Client: The target is a thioesterase domain-containing protein from Oceanospirillaceae: MSVDIIVRGYHLDIYQHVNNGRYLEFLEESRWDFLGHHRLVEQFQERDLAIVVANININYRKPAVFGDVLRVSTSVAAIGNKSAKFSQEVWRLENGEPKDLVVDAVVTFCLLDDASQNAVVISGDVRAILESLLEIGE

The starting minibinder is: DRDRDRDRDDDGVDVEIEREEDDGDRVRFLFRVRVNGKTVRVRATAVKDKEDGYMKLSVDLAALYAKNVFKNPAENEDVRRLIMKLILKILAQ

A model of the two together, with the target as the first chain:
Amino acid sequence: MSVDIIVRGYHLDIYQHVNNGRYLEFLEESRWDFLGHHRLVEQFQERDLAIVVANININYRKPAVFGDVLRVSTSVAAIGNKSAKFSQEVWRLENGEPKDLVVDAVVTFCLLDDASQNAVVISGDVRAILESLLEIGE
Amino acid sequence: DRDRDRDRDDDGVDVEIEREEDDGDRVRFLFRVRVNGKTVRVRATAVKDKEDGYMKLSVDLAALYAKNVFKNPAENEDVRRLIMKLILKILAQ
Repeated sequence: MSVDIIVRGYHLDIYQHVNNGRYLEFLEESRWDFLGHHRLVEQFQERDLAIVVANININYRKPAVFGDVLRVSTSVAAIGNKSAKFSQEVWRLENGEPKDLVVDAVVTFCLLDDASQNAVVISGDVRAILESLLEIGE
Repeated sequence: DRDRDRDRDDDGVDVEIEREEDDGDRVRFLFRVRVNGKTVRVRATAVKDKEDGYMKLSVDLAALYAKNVFKNPAENEDVRRLIMKLILKILAQ
């Protein structure tokens, strides 16, 4: 799953590059798009679970400038015992094709039980749901 | 009118740098985070690679859940985004 974002003036810092803080917002947008597309928030809510971010590792590889088209992708990359990981990438497009990797990130998330506010073991049908989305061989 | 500015300041989220340790290539942060009337501490690490000119950020948010500070997942994203922006402001030339 991915979203395309066109770089506008309000994204830029004084050096005419996308502010590194903006990439966090782009990554968040792509995660929400992924969650919505697969109806994951609803499925978790039906089970009294909330998704939360537990850790973020982000790499800023190249700058982007006004008018660039950025494709922001999200996939499930790993499923652990009490956490799972999104893999996210930001690619600058040229003629509609990915050309430069601008940002990559690994976002670790947990599922919290609404009543206890503790992370649950990812098991049963919740694990099956996430495994159905797991991308092997990127 | 005279109290309007104070009302804007009590939105329930505040982040301060409690400690910053710079080892040259790596900066470790300890943030004091106040959310929904509770205070927790969050650790983060920033690494700047001089050879490639890129930057890596790692933020550990797990402590926030041990304190039951959030009422919904969006608050987690707000805190995360604020912490990352603060780190990036500190590290900018």

Consultant: All structures and binding outcomes here are computed, not measured.

Client: What does p.Leu57Met/p.Ser58Met/p.Ala62Phe do? On binder strand 4, Leu57 touches target Ile58 and Tyr60, and Ser58 hydrogen-bonds to target Asn57. Ala62, in helix 1, grazes target Ala54.

Consultant: It is predicted to weaken binding greatly. No reliable bound arrangement emerges, so contacts cannot identify the cause.

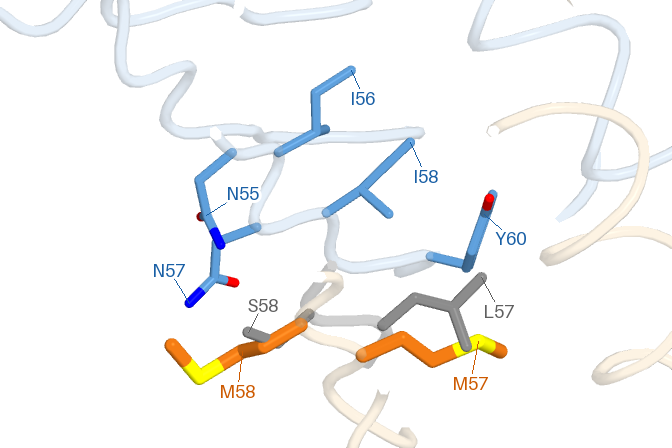
Swaps p.Leu57Met/p.Ser58Met near target Asn57, Ile58 and Tyr60, with old side chains gray, new ones orange and target residues blue. These views use one predicted model apiece and draw its polar contacts as dashes; the text goes by what most predictions agree on, which may be fewer bonds.

Client: And p.Leu57Ile/p.Leu61Val/p.Arg80Ile? Leu57 pairs with target Ile58, and loop residue Leu61 touches target Val53 and Ala54. Arg80, in helix 2, salt-bridges target Glu28 but lies near target Arg31.

Consultant: The modelled interface improves, making this the parent sequence. Ile57 and Val61 keep their backbone bonds, while Ile80 meets target Val53 and Ile56. Replacing charge repulsion with nonpolar contact may help, though no swap is isolated.

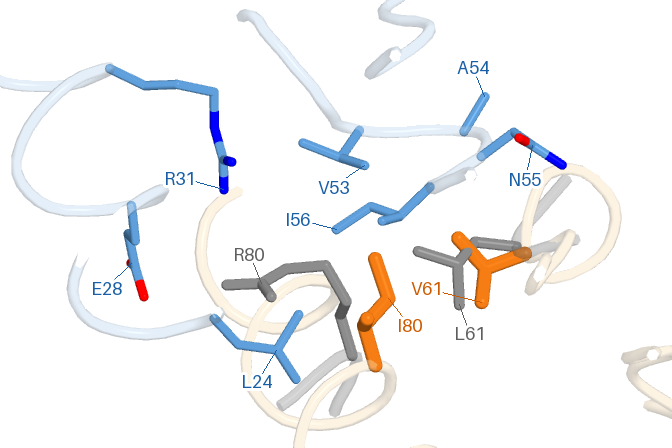
Swaps p.Leu61Val/p.Arg80Ile near target Arg31, Val53, Ala54 and Ile56.

Client: What about p.Ile57Asn/p.Val59Ile/p.Leu88Ile? Binder Ile57 and Val59 make backbone bonds to target Ile58 and Ile56. Leu88, in helix 2, touches target Asn20.

Consultant: This design ranks worse. Positions 57 and 59 now pair with target Tyr60 and Ile58, and binder Ala62 loses its bond to target Ala54. The strand apparently slips into a less favorable register.

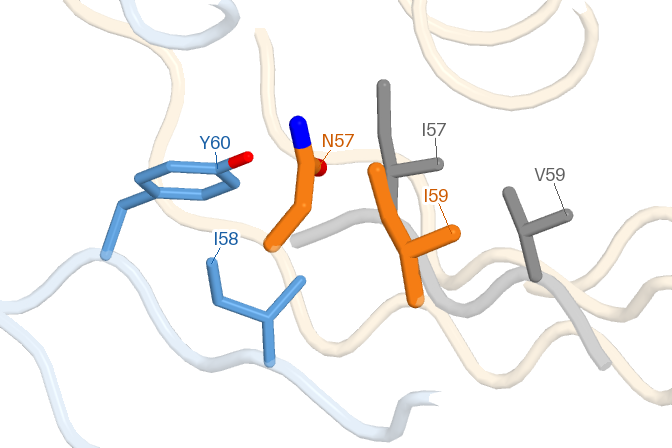
Swaps p.Ile57Asn/p.Val59Ile near target Ile58 and Tyr60, with the old binder overlaid on the new pose.

Client: How does p.Tyr65Leu fare? In helix 1, Tyr65 rests against target Val52, Ala54, Cys110 and Leu112.

Consultant: It is expected to enhance affinity and is kept. Leu65 retains target Val52 and Ala54, while binder Pro73 reaches target Leu112. The smaller side chain may let both helices settle against this nonpolar patch.

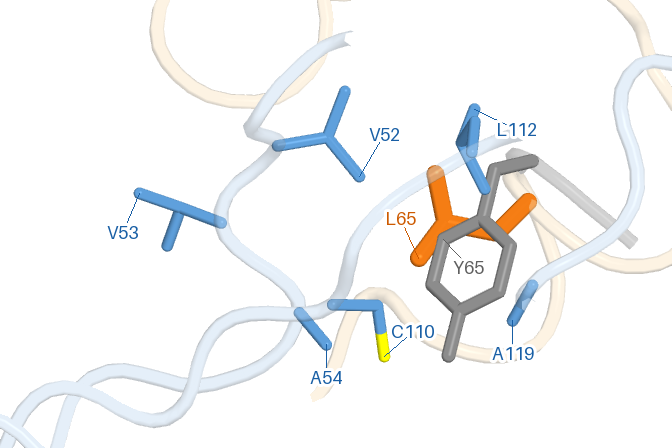
Swap p.Tyr65Leu near target Val52, Ala54 and Leu112.

Client: And p.Tyr54Leu? On strand 4, Tyr54 hydrogen-bonds to target Asn59 and touches target Arg61.

Consultant: Predicted binding is essentially unchanged, so the parent sequence stays. Leu54 keeps only the Arg61 contact, suggesting the hydrogen bond is dispensable.

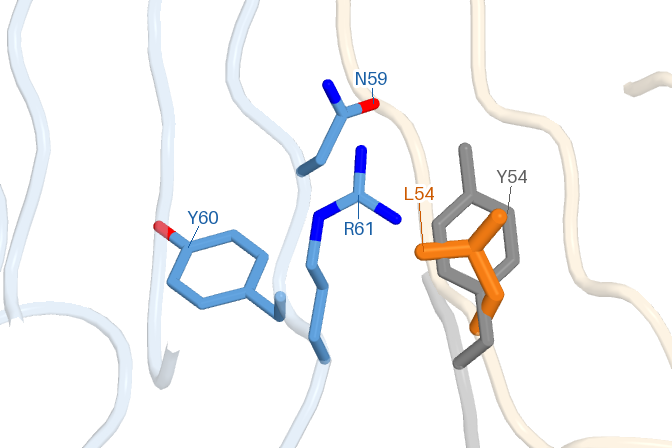
Swap p.Tyr54Leu near target Asn59 and Arg61.

Client: What of p.Ile57Ser/p.Asp60Asn/p.Leu88Asn? Ile57 pairs with target Ile58, Asp60 on the same strand brushes target Ala54 and Asn55, and Leu88 meets target Asn20.

Consultant: The modelled interface deteriorates sharply. All three new residues only skim the target, and backbone bonds disappear. Losing hydrophobic side chains at 57 and 88 may loosen the binder's seating.

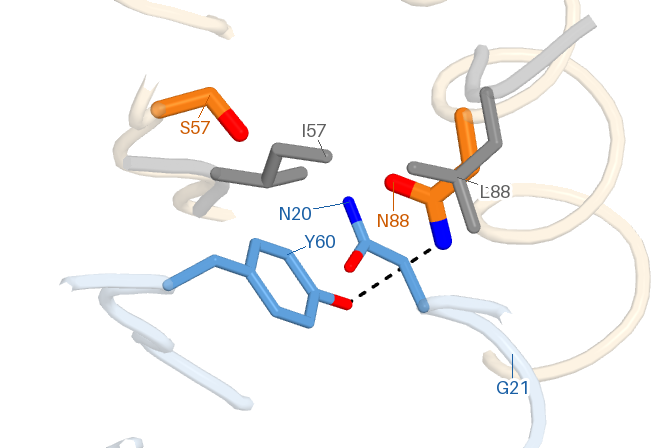
Swaps p.Ile57Ser/p.Leu88Asn near target Asn20 and Tyr60, with the old binder overlaid on the new pose.

Client: And p.Tyr54Ser/p.Asp60Pro/p.Arg81Lys? Tyr54 bonds to target Asn59, Asp60 grazes target Asn55, and Arg81 in helix 2 salt-bridges target Glu28.

Consultant: It ranks far worse. Lys81 preserves the bridge, but Ser54 loses target Asn59, and binder Val59 and Ala62 lose backbone bonds. Proline, though touching target Asn55, may distort the strand.

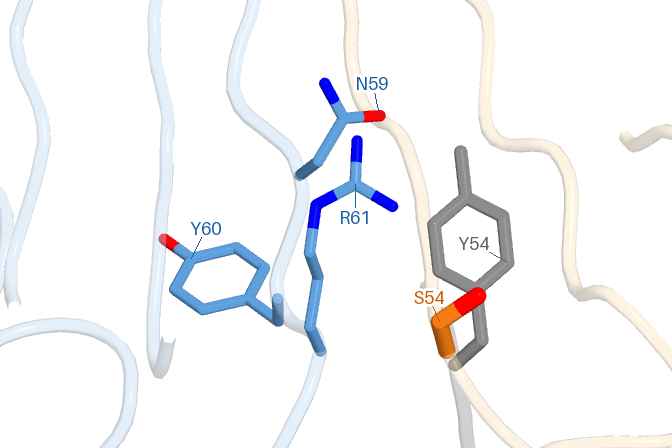
Swap p.Tyr54Ser near target Asn59 and Arg61.

Client: What happens with p.Tyr54Trp/p.Met55Ser/p.Leu88His? The old residues touch target Asn59, Tyr60 and Asn20, respectively.

Consultant: These swaps are expected to reduce affinity greatly. Trp54 has no stable contact, and Ser55 keeps only its backbone bond to target Tyr60, which His88 now touches too. Lost packing along the strand may be responsible.

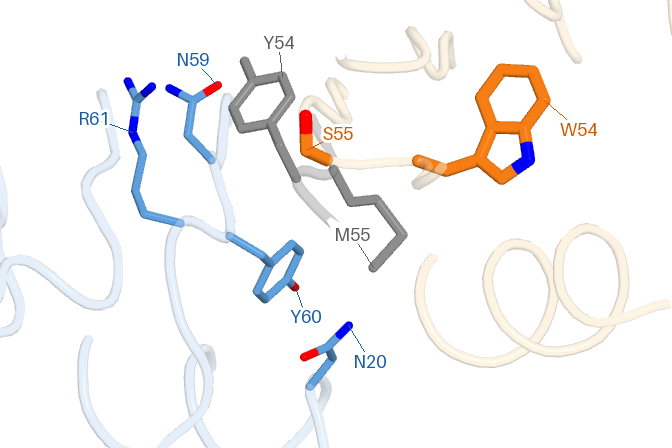
Swaps p.Tyr54Trp/p.Met55Ser near target Asn59, Tyr60 and Arg61.

Client: And p.Lys56Ser/p.Val59Tyr/p.Asn68His? Strand residue Lys56 lies against target Asn59, Val59 pairs with target Ile56, and loop residue Asn68 skims target Gln117 and Asn118.

Consultant: The set is predicted to weaken binding substantially. Yet Ser56 and His68 gain hydrogen bonds to target Asn59 and Asn118, and Tyr59 keeps the pairing. The contacts don't explain it, though tyrosine may be too bulky.

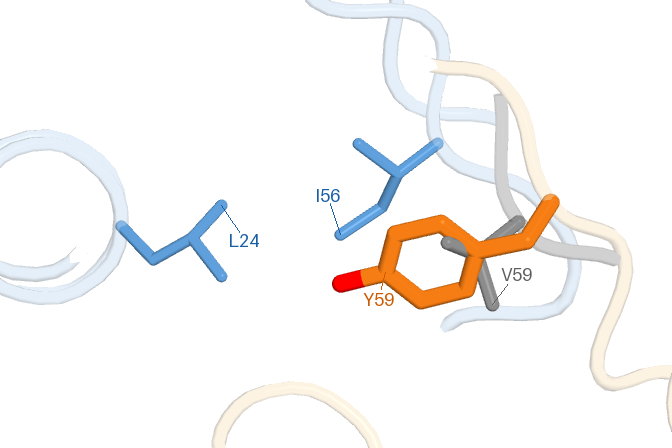
Swap p.Val59Tyr near target Leu24 and Ile56.

Client: What about p.Lys56Asn alone, replacing that lysine against target Asn59?

Consultant: It is predicted to strengthen binding and joins the parent sequence. Asn56 hydrogen-bonds to target Asn57, Asn59 and the Ile58 backbone. A short amide that both donates and accepts hydrogen bonds probably suits this polar face.

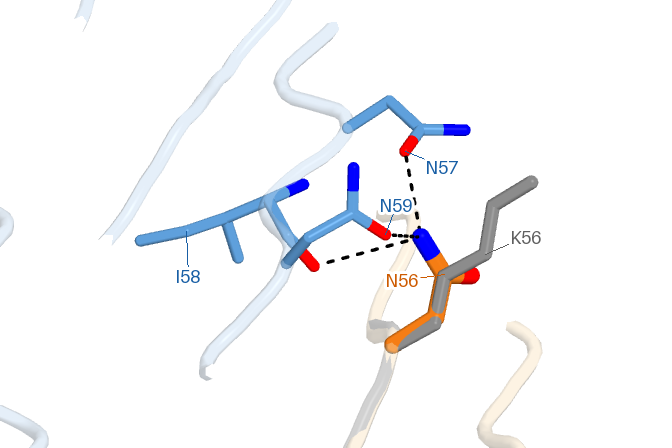
Swap p.Lys56Asn near target Asn57, Ile58 and Asn59.

Client: And p.Ile57Val/p.Met84Phe/p.Leu88Pro? Ile57 pairs with target Ile58, Met84 in helix 2 touches target Leu24 and Ile58, and Leu88 meets target Asn20.

Consultant: The design ranks worse. Val57 and Phe84 both reach target Tyr60, but Pro88 has no lasting contact and may disrupt the helix.

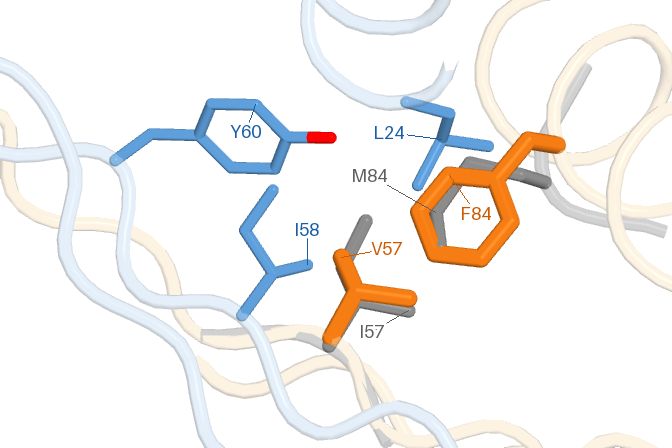
Swaps p.Ile57Val/p.Met84Phe near target Leu24, Ile58 and Tyr60.

Client: How about p.Asp52Gln/p.Asn56Val/p.Leu65Met? Loop residue Asp52 has no regular partner, Asn56 holds its hydrogen bonds, and Leu65 touches target Val52 and Ala54.

Consultant: The modelled interface deteriorates markedly. Gln52 stays unengaged and Met65 adds target Cys110, but Val56 merely touches target Asn59. Losing the amide's hydrogen bonds is a plausible cause.

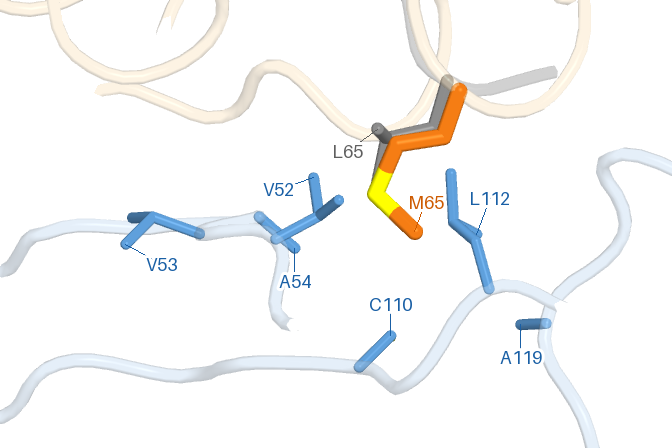
Swap p.Leu65Met near target Val52, Ala54 and Cys110.

Client: And p.Tyr54Leu/p.Asn56Phe/p.Glu77Lys? Tyr54 and Asn56 bond to target Asn59. Glu77, in helix 2, salt-bridges target Arg31 near target Glu28.

Consultant: This ranks far worse. Phe56 trades hydrogen bonds for contact with target Asn57, and Lys77 bridges to Glu28 instead. Since p.Tyr54Leu alone is neutral in an earlier design, the other swaps are likelier causes.

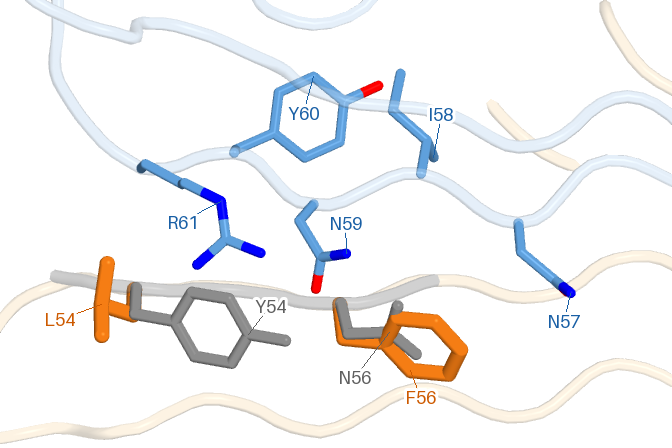
Swaps p.Tyr54Leu/p.Asn56Phe near target Asn57, Asn59 and Arg61.

Client: What does p.Asp5Leu/p.Asp22Arg/p.Met84Ile do? Asp5, in a loop, and Asp22, on strand 1, lack stable target contacts. Met84 touches target Leu24 and Ile58.

Consultant: It is expected to enhance affinity, and all three swaps carry forward. Ile84 sits against target Leu24 and Ile56, Leu5 reaches target Glu28, and Arg22 stays unengaged. Binder Leu88 also gains target Tyr60. Helix 2 may fit more snugly, but the credit cannot be divided.

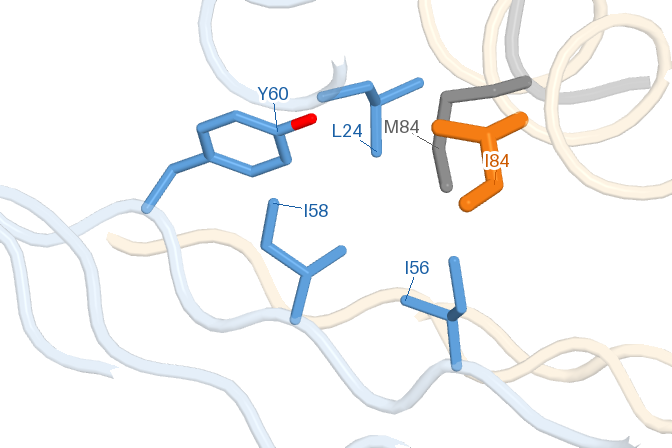
Swap p.Met84Ile near target Leu24, Ile56 and Ile58.

Client: And p.Leu5Ile/p.Ile57Leu/p.Leu88Phe? Leu5 touches target Glu28, Ile57 pairs with target Ile58, and Leu88 meets target Asn20 and Tyr60.

Consultant: Together they are predicted to weaken binding. Ile5 loses its contact, Leu57 adds Tyr60, and Phe88 keeps both partners. With gains and losses elsewhere too, no clear cause emerges.

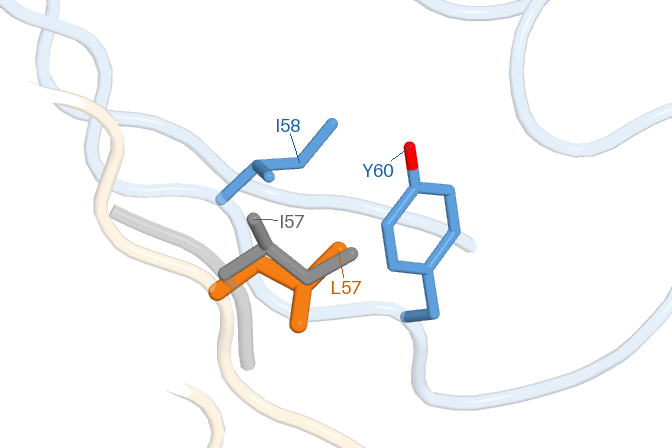
Swap p.Ile57Leu near target Ile58 and Tyr60.

Client: What about p.Arg81Ile? Arg81 touches target Leu24 and salt-bridges target Glu28.

Consultant: It ranks about level and is not kept. Ile81 only grazes both residues, so that bridge seems to add little.

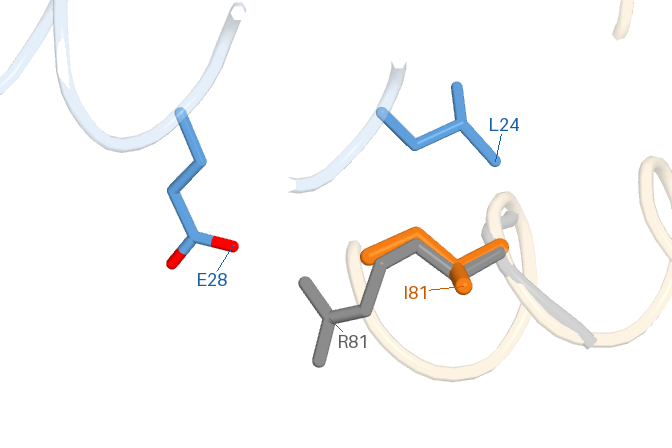
Swap p.Arg81Ile near target Leu24 and Glu28.

Client: And p.Tyr54Glu, where tyrosine contacts target Asn59 and Arg61?

Consultant: Expected affinity hardly moves, and Tyr54 stays. Glu54 loses Asn59 but salt-bridges Arg61. As with leucine, the position appears tolerant.

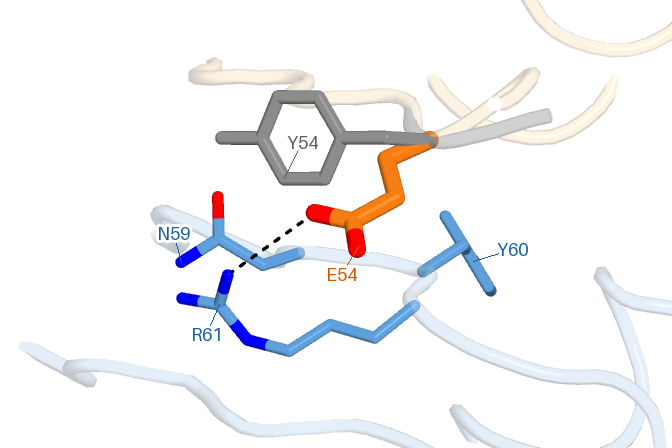
Swap p.Tyr54Glu near target Asn59 and Arg61.

Client: How does p.Glu77Arg fare? Glu77 bridges to target Arg31, touches target Val53 and sits near the like-charged target Glu28.

Consultant: It is expected to reduce affinity. Arg77 bridges to Glu28 but gives up Arg31 and Val53. As the lysine design also suggests, Arg31 may be the more valuable partner.

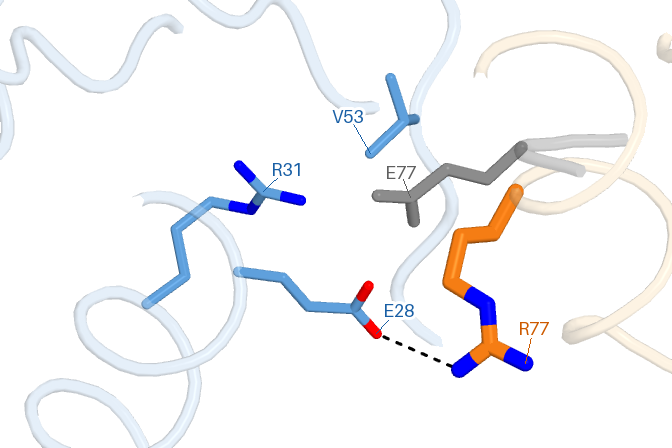
Swap p.Glu77Arg near target Glu28, Arg31 and Val53.

Client: And p.Val61Arg/p.Asn68Thr/p.Leu88Ile? Val61 rests on target Ala54, Asn68 brushes target Gln117 and Asn118, and Leu88 touches target Asn20 and Tyr60.

Consultant: The modelled interface deteriorates severely. Arg61 keeps only its backbone bond, Thr68 is unengaged, and Ile88 loses Tyr60. A long, charged residue may fit poorly beside Ala54, though it isn't tested alone.

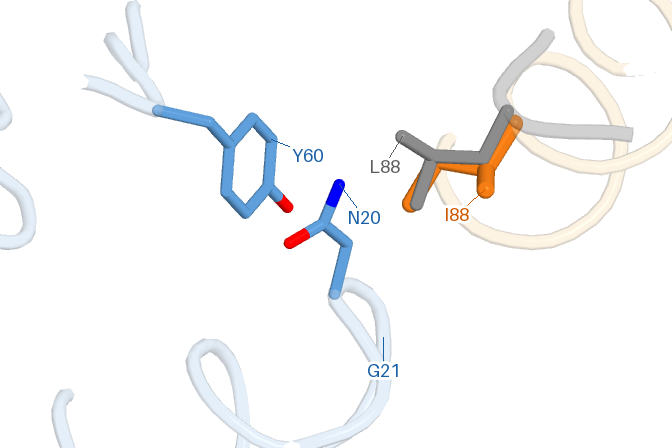
Swap p.Leu88Ile near target Asn20 and Tyr60.

Client: Which design ranks best overall?

Consultant: The one carrying p.Asp5Leu/p.Asp22Arg/p.Lys56Asn/p.Leu57Ile/p.Leu61Val/p.Tyr65Leu/p.Arg80Ile/p.Met84Ile. It ranks far better than the start, with a confidently predicted interface: DRDRLRDRDDDGVDVEIEREERDGDRVRFLFRVRVNGKTVRVRATAVKDKEDGYMNISVDVAALLAKNVFKNPAENEDVIRLIIKLILKILAQ

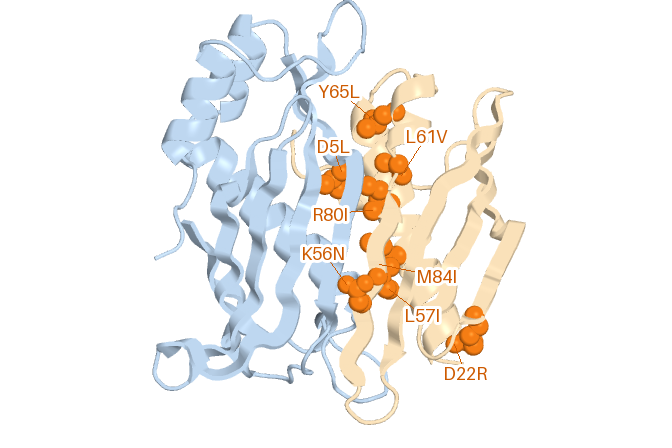
The final complex, with the target pale blue, the binder pale orange and side chains that differ from the start as orange spheres.

Client: So what does this target want from a binder?

Consultant: The predictions favor backbone pairing of binder positions 55, 57, 59 and 61 with target Tyr60, Ile58, Ile56 and Ala54, using modest hydrophobic side chains. Between them, binder Asn56 suits the target's asparagines. On the helices, they favor aliphatic residues: Leu65 against target Val52 and Ala54, Ile80 and Ile84 around target Ile56, and Leu88 by target Asn20 and Tyr60. They also favor keeping binder Glu77 opposite target Arg31. Among the gains, only Asn56 and Leu65 are isolated by single swaps.

Binder positions 54 and 81 tolerate some change, whereas positive charge at 57's helical counterpart, position 77, is disfavored. Less certainly, because those swaps come in groups, the predictions argue against proline in the pairing strand or helix 2, polar residues at 57 or 88, hydrophobic ones at 56, and bulky ones at 59 or 61.